Designing a minibinder against a MoaD/ThiS family protein

The target is a MoaD/ThiS family protein from an Acidobacteriota bacterium.

Target sequence: MIELEYNLMLAELAGKSGETLDIGASLPLPELEARLGFPPDSVGMLLINGAWAPLDSVIKDGDFVQLYPHMEGG

Starting binder sequence: EKKYFFKNPKVLEALNIFEKLLKPAKAEIVVAAENEEGEALFLFAYNEKDADKIDMDEVLSKPGFEFYFYLDKGFIYLAIISNDEFNSQ

Structure prediction before any mutation:
């Protein structure tokens, strides 16, 4: 299980501020976006367990994941 | 009050600089994070009515950073992201 936090317009897109999700052992961010029903490249900033992570990161079972949209210019 | 622990001491130094510069707008730290390479990501939020209280030319003049803005429900979110020059010393 991972914990997801949806921030700014991503909370509106998801219809909620957060949830717990079973992803198995791991799931790359682009595949997580697709599973959540987000358009590709919806996430502009990714935090994993409080650390800034690249957008090509693989999310792992037990992670706390914070999702932010692209800011202006991104 | 949050306490921040960074492996790269320049990240904390930078956070303190921007926090001070954004204080006239009563900006809150939404994100203060570091990646594996010791690069910084900060997100500050302040009310748009207070935007003119910030010396934004001074903020934008800080070398080693890129700046991005997002407006949501009357709040400005300022993302401050370190660039290649930040860790080149």
């Amino acid at each position: 299980m991972i914990e997801l936090e949806y921030n700014l317009m991503l909370a509106e897109l998801a219809g909620k501020s957060g949830e717990t999700l079973d992803i198995g052992a791991s799931l790359p961010l682009p595949e997580l976006e697709a599973r959540l029903g987000f358009p590709p490249d919806s996430v502009g900033m990714l935090l994993i367990n409080g650390a800034w992570a690249p957008l090509d990161s693989v999310i792992k079972d037990g992670d706390f994941v914070q999702l932010y949209p692209h800011m202006e210019g991104g | 009050e949050k306490k921040y622990f960074f492996k790269n001491p320049k990240v904390l130094e930078a956070l303190n600089i921007f926090e001070k510069l954004l204080k006239p707008a009563k900006a809150e730290i939404v994100v203060a994070a570091e990646n594996e390479e010791g690069e910084a990501l900060f997100l500050f939020a302040y009310n748009e009515k207070d935007a003119d209280k910030i010396d934004m030319d001074e903020v934008l003049s800080k070398p080693g950073f890129e700046f991005y803005f997002y407006l949501d429900k009357g709040f400005i979110y300022l993302a401050i992201i370190s660039n290649d020059e930040f860790n080149s010393q």

All structures and changes in binding described here come from prediction, not measurement.

The first design changes binder glutamate 39 to leucine, which is predicted to be neutral for binding. Both side chains, on the second strand, only graze the target's Trp52, so the extra hydrophobicity probably finds little to bury. Binder Tyr70 gains a hydrogen bond to the backbone of target Met9, without evident benefit. The starting sequence remains the parent, the best design so far and the base for each new replacement.

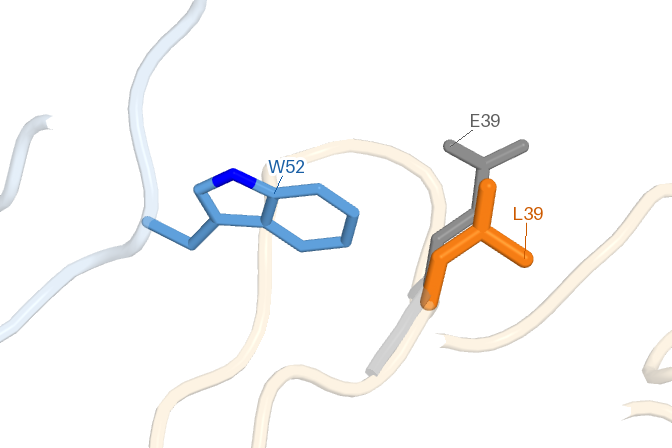
Glutamate 39 to leucine beside target Trp52, with the old side chain gray, the new one orange and target residues blue. Each close-up shows one of several predicted models, with close polar atoms joined by dashes; the text counts only contacts that most of the models share.

Alanine 33 to arginine is likely a large setback. In the parent, this first-strand alanine rests against the target's Trp52, whereas with arginine the binder has no reliably modelled placement. A long, charged side chain may not fit where a methyl group meets the ring.

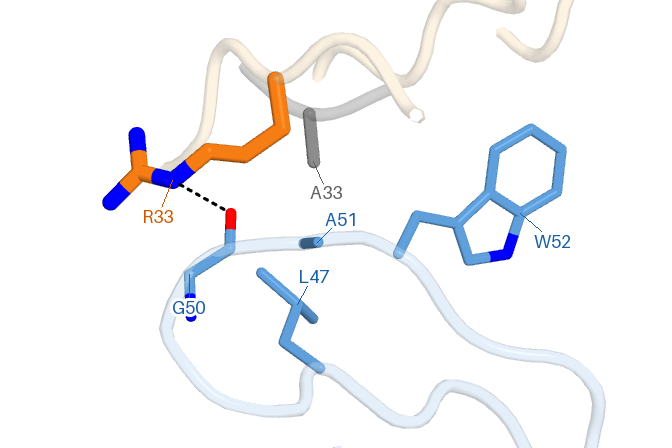
Alanine 33 to arginine near target Leu47, Gly50, Ala51 and Trp52.

When alanine 33 to serine, alanine 40 to lysine and isoleucine 81 to lysine enter the parent together, predicted binding declines sharply. Binder Ala33 and the fourth strand's Ile81 originally lie against target Trp52, while Ala40 on the second strand hardly reaches it. The new complex cannot be modelled with confidence. Added polarity around the ring could be responsible, but no single replacement can be blamed.

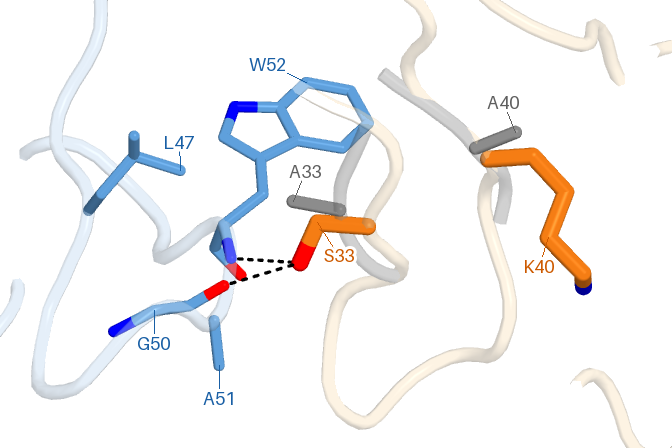
Alanine 33 to serine and alanine 40 to lysine near target Leu47, Gly50, Ala51 and Trp52.

The computed outcome of tyrosine 70 to phenylalanine is a loss of binding. On the binder's third strand, tyrosine contacts the target's Leu8, Pro69 and Met71. Phenylalanine keeps Leu8 and Met71 but trades Pro69 for Met9, suggesting that without its hydroxyl the ring settles differently and less favorably.

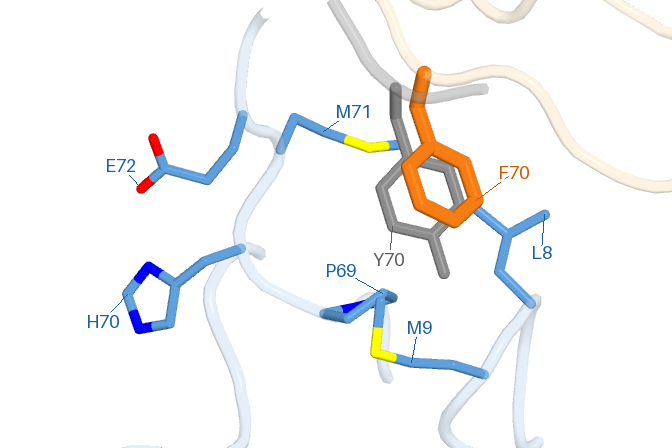
Tyrosine 70 to phenylalanine among target Leu8, Met9 and Pro69 through Glu72.

Asparagine 35 to serine has essentially no effect on predicted binding. Either residue, on the first strand, touches the target's Trp52, so the amide seems dispensable. Binder Glu39 now also lies against that ring, and Tyr70 packs against target Met9 and hydrogen-bonds to its backbone, but these additions bring no clear advantage. The parent is unchanged.

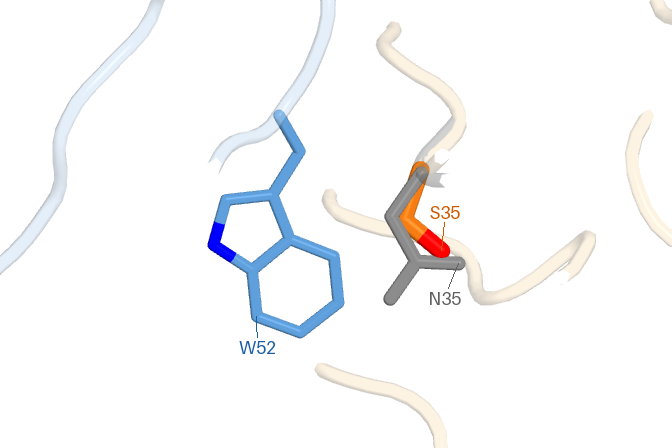
Asparagine 35 to serine beside target Trp52.

If asparagine 35 to glutamine is applied instead, binding is expected to fall steeply. Glutamine keeps the contact with target Trp52 and adds a hydrogen bond to its backbone, but binder Glu34 loses its own backbone-to-backbone bond with that residue. The longer side chain seems to disturb the pairing of binder and target main chains, which a side-chain bond does not make up for.

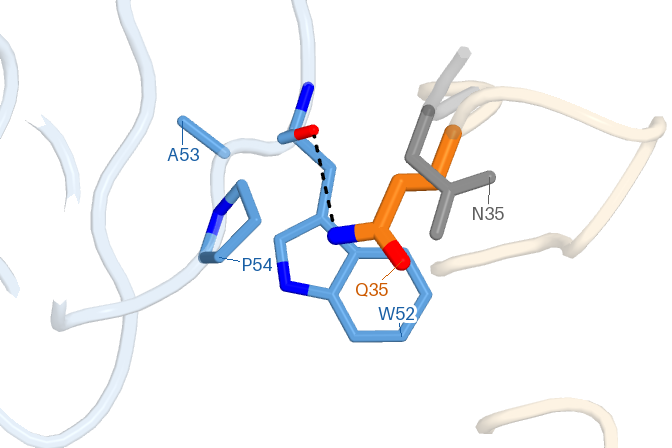
Asparagine 35 to glutamine near target Trp52, Ala53 and Pro54.

Changing alanine 33 to tryptophan hurts predicted binding badly. The alanine's contact with target Trp52 gives way to a complex with no dependable arrangement. Since both charged arginine and aromatic tryptophan fare so poorly here, size is the likelier problem.

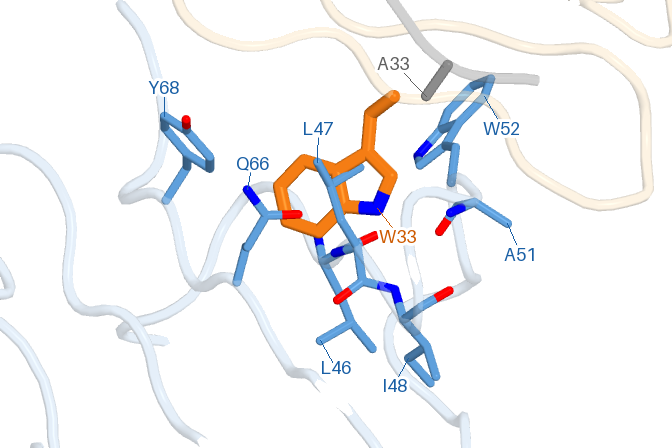
Alanine 33 to tryptophan, laid onto the parent's pose, near target Leu47, Trp52 and Tyr68.

Alanine 40 to isoleucine is likely a setback. Both residues make only glancing contact with the target's Trp52, so the contacts do not explain the loss.

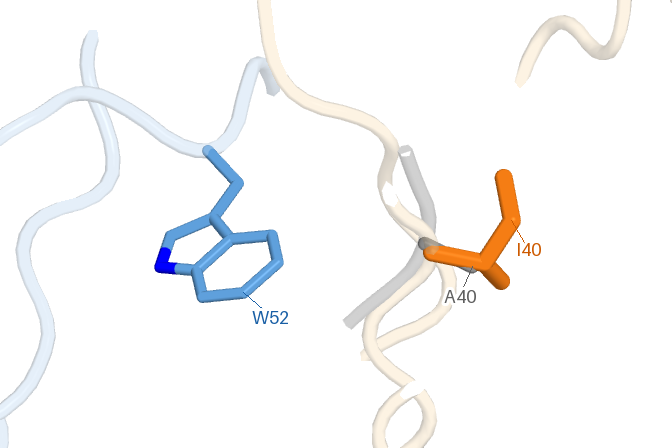
Alanine 40 to isoleucine near target Trp52.

When lysine 20 to glutamate, alanine 40 to proline and phenylalanine 69 to tyrosine are introduced together, modelled binding holds steady. Position 20, in the first helix, makes no lasting target contact either way, and proline skims target Trp52 as alanine does. Tyr69, on the third strand, preserves the backbone hydrogen bond to target Glu72 and also reaches Gly74. Binder Tyr70 gains packing and a hydrogen bond with target Met9, while binder Val30 leaves target Tyr68. These shifts may offset one another, and the replacements are not kept.

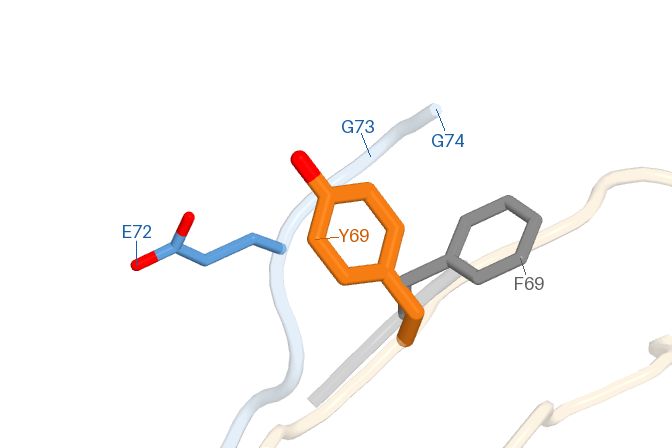
Phenylalanine 69 to tyrosine beside target Glu72, Gly73 and Gly74.

The predicted outcome of alanine 40 to valine is a large loss of binding. Position 40 still scarcely meets the target's Trp52, but binder Val30 loses contact with target Tyr68. That alone is a poor explanation, since the preceding design loses it too. Valine and isoleucine both branch next to the backbone, and may strain the binder here in a way that alanine and proline do not.

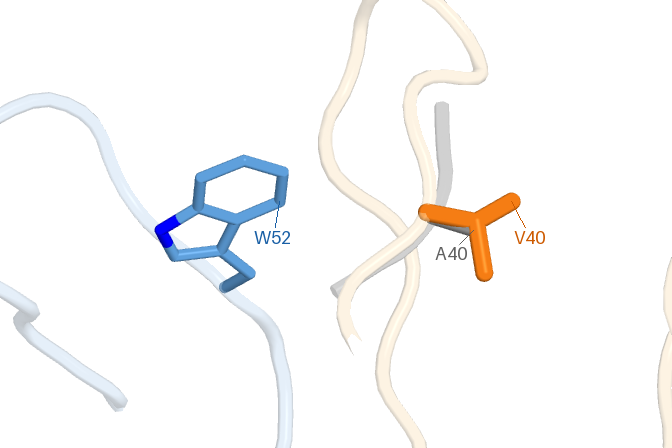
Alanine 40 to valine near target Trp52.

Together, leucine 60 to lysine, tyrosine 70 to methionine and isoleucine 81 to lysine improve predicted binding. Leu60, in the third helix, has no consistent target contact, whereas lysine hydrogen-bonds to the backbone of the target's terminal Gly74. Flexible Met70 retains tyrosine's contacts with target Leu8, Pro69 and Met71. Lys81 keeps target Trp52 and adds Met45, plausibly using the hydrocarbon part of its side chain, and binder Tyr77 gains target Met71. The credit belongs to the set, although Lys81, also present in the third design, is evidently tolerable in this setting. This design becomes the parent.

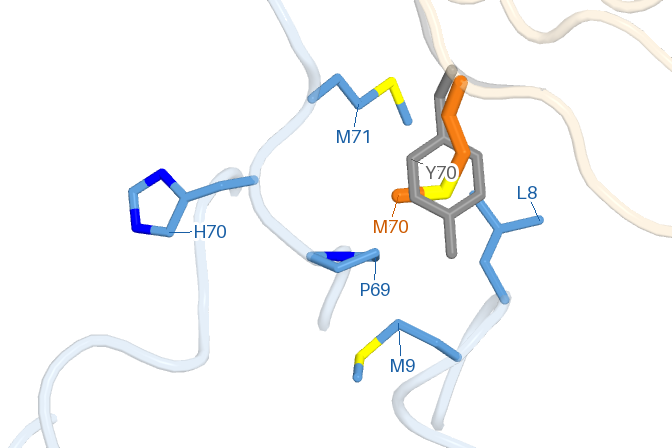
Tyrosine 70 to methionine among target Leu8, Met9, Pro69, His70 and Met71.

If glutamate 34 to glutamine, asparagine 35 to lysine and tyrosine 77 to histidine are applied to this parent, binding is expected to drop greatly. Beforehand, binder Glu34 and Asn35 engage target Trp52, and Tyr77 on the fourth strand covers target Leu8 and Met71. Afterward, no trustworthy complex emerges. Lengthening residue 35 or placing a smaller, more polar ring against hydrophobic residues could each contribute.

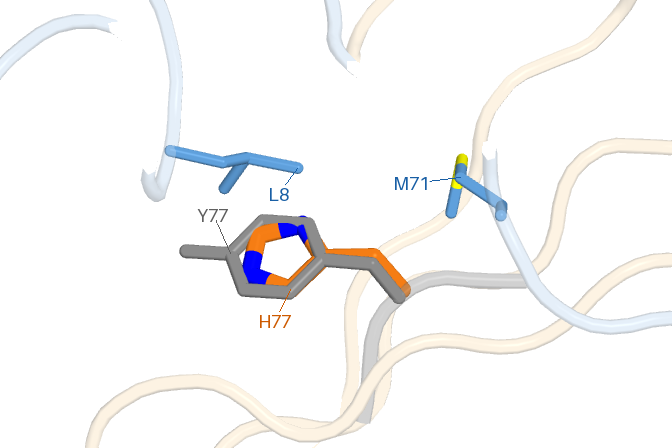
Tyrosine 77 to histidine beside target Leu8 and Met71.

Combining valine 31 to threonine, asparagine 35 to phenylalanine and glutamate 39 to asparagine severely hurts predicted binding. In the parent, the first strand's Val31 sits against target Leu47 and Tyr68, while Asn35 contacts target Trp52 and Glu39 brushes it. The variant's placement is too uncertain to assign contacts. A hydroxyl in a hydrophobic patch and bulk at position 35 are plausible causes, which this design cannot separate.

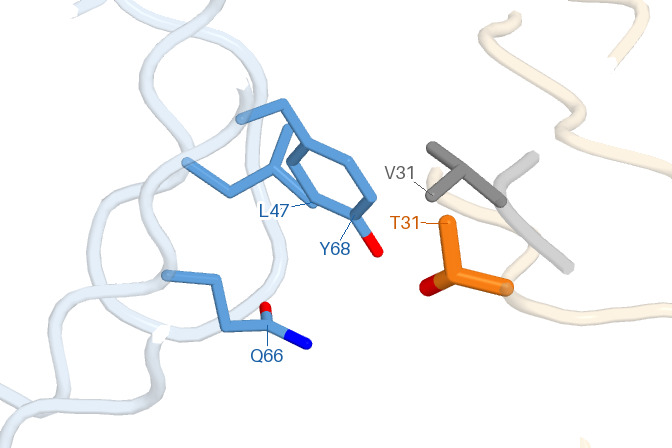
Valine 31 to threonine near target Leu47, Gln66 and Tyr68.

Leucine 43 to tyrosine is likely a major setback. This second-strand leucine contacts the target's Tyr68 and Met71, and tyrosine adds Met45. Binder Ala79 gains contact with target Met71, but Tyr77 loses it. The larger ring may crowd a site that leucine already fills well, so touching more residues need not mean a better fit.

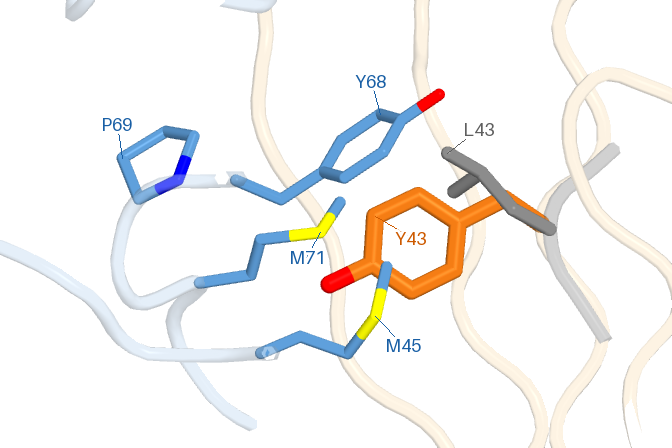
Leucine 43 to tyrosine among target Met45, Tyr68, Pro69 and Met71.

When valine 31 to methionine, tyrosine 77 to methionine and alanine 79 to threonine are introduced, computed binding declines markedly. Met31 keeps valine's partners, target Leu47 and Tyr68. Met77 holds target Met71 but exchanges Leu8 for Met45, and position 79 on the fourth strand goes from grazing target Met45 and Met71 to packing against Trp52. Binder Ala33 and Phe75 pick up target Leu47 and Leu8, respectively. Meanwhile, binder Lys60 and Phe67 lose their hydrogen bonds to target Gly74, and binder Tyr68 leaves target Gly73. The binder appears to shift, loosening its hold on the target's tail.

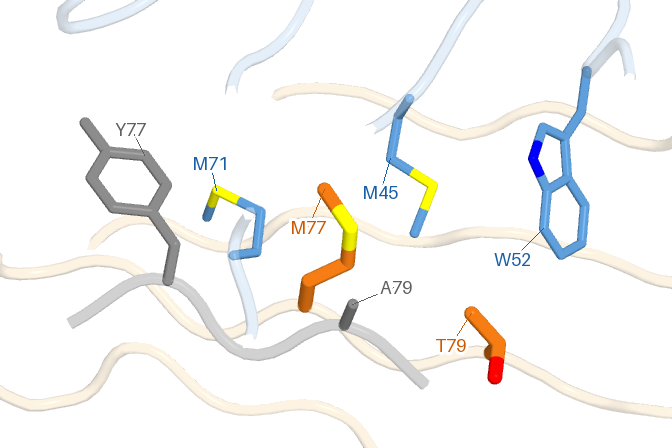
Tyrosine 77 to methionine and alanine 79 to threonine near target Met45, Trp52 and Met71, with the old binder laid onto the new pose.

The predicted outcome of aspartate 72 to phenylalanine is a gain in binding. The aspartate, on the third strand, puts a negative charge close to the target's negative Glu12. Phenylalanine instead packs against target Leu8, Met9 and Glu12. It probably helps both by removing repulsion and by covering hydrophobic surface. This design is the new parent.

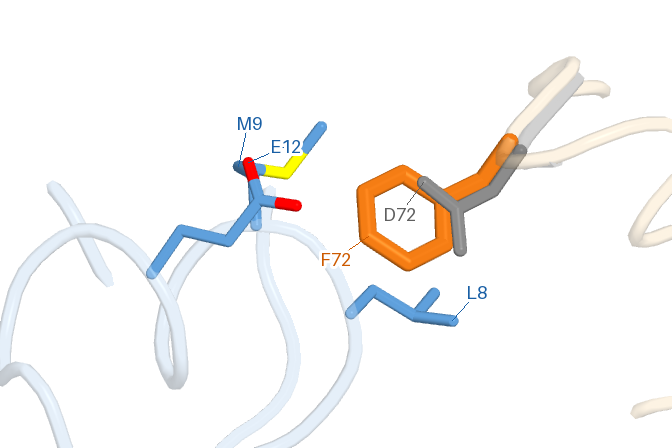
Aspartate 72 to phenylalanine beside target Leu8, Met9 and Glu12.

Asparagine 35 to serine, made on this parent, improves predicted binding and is kept. Serine maintains the contact with target Trp52, and binder Glu39 again settles against the ring, perhaps because the smaller neighbor leaves room. The same replacement is neutral in the starting sequence, so its value appears to depend on the rest of the binder, though the contacts do not show why.

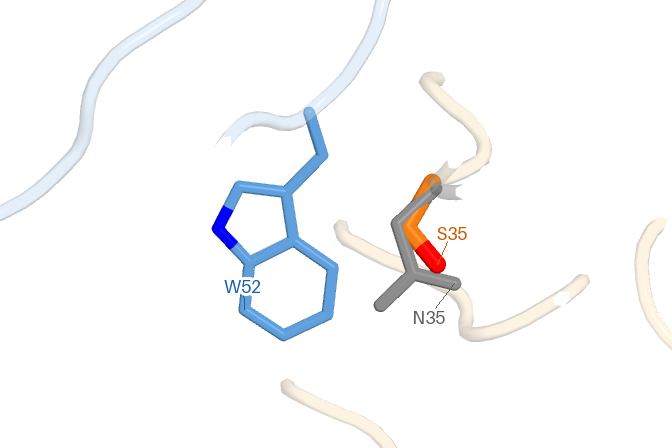
Asparagine 35 to serine beside target Trp52.

This last design is the best overall. It carries Ser35, Lys60, Met70, Phe72 and Lys81, has a confidently modelled interface, and is predicted to bind far better than the starting design.

Final binder sequence: EKKYFFKNPKVLEALNIFEKLLKPAKAEIVVAAESEEGEALFLFAYNEKDADKIDMDEVKSKPGFEFYFMLFKGFIYLAIKSNDEFNSQ

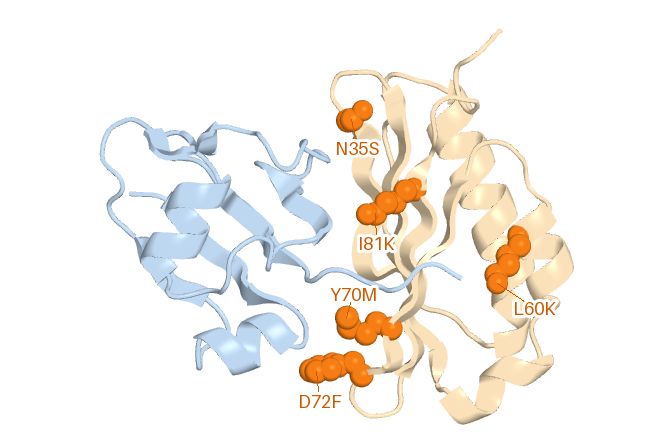
The final complex, with the target pale blue, the binder pale orange and the side chains that differ from the start as orange spheres.

For this target, the predictions favor a close fit around its Trp52: small side chains at binder positions 33 and 35, an intact backbone hydrogen bond from position 34, and packing from Glu39, Leu41 and Lys81. Beside this, binder Val31 and Leu43 supply moderately sized hydrophobic groups for the target's Leu47, Tyr68 and Met71. Around target Leu8 and Met9, the favored design has flexible methionine at binder position 70 and aromatic rings at 72 and 77, with Lys73 forming a salt bridge to target Glu12. The target's tail is held by hydrogen bonds, its Glu72 by the backbone of binder Phe69 and its Gly74 by binder Lys60 and the backbone of Phe67. Support for Lys60, Met70 and Lys81 comes only from their combination.

The predictions argue against bulk at binder position 33, residues larger than asparagine at 35, valine or isoleucine at 40, tyrosine at 43, phenylalanine at 70 and a negative charge at 72. They also disfavor new contacts that come at the expense of the backbone hydrogen bonds between binder and target.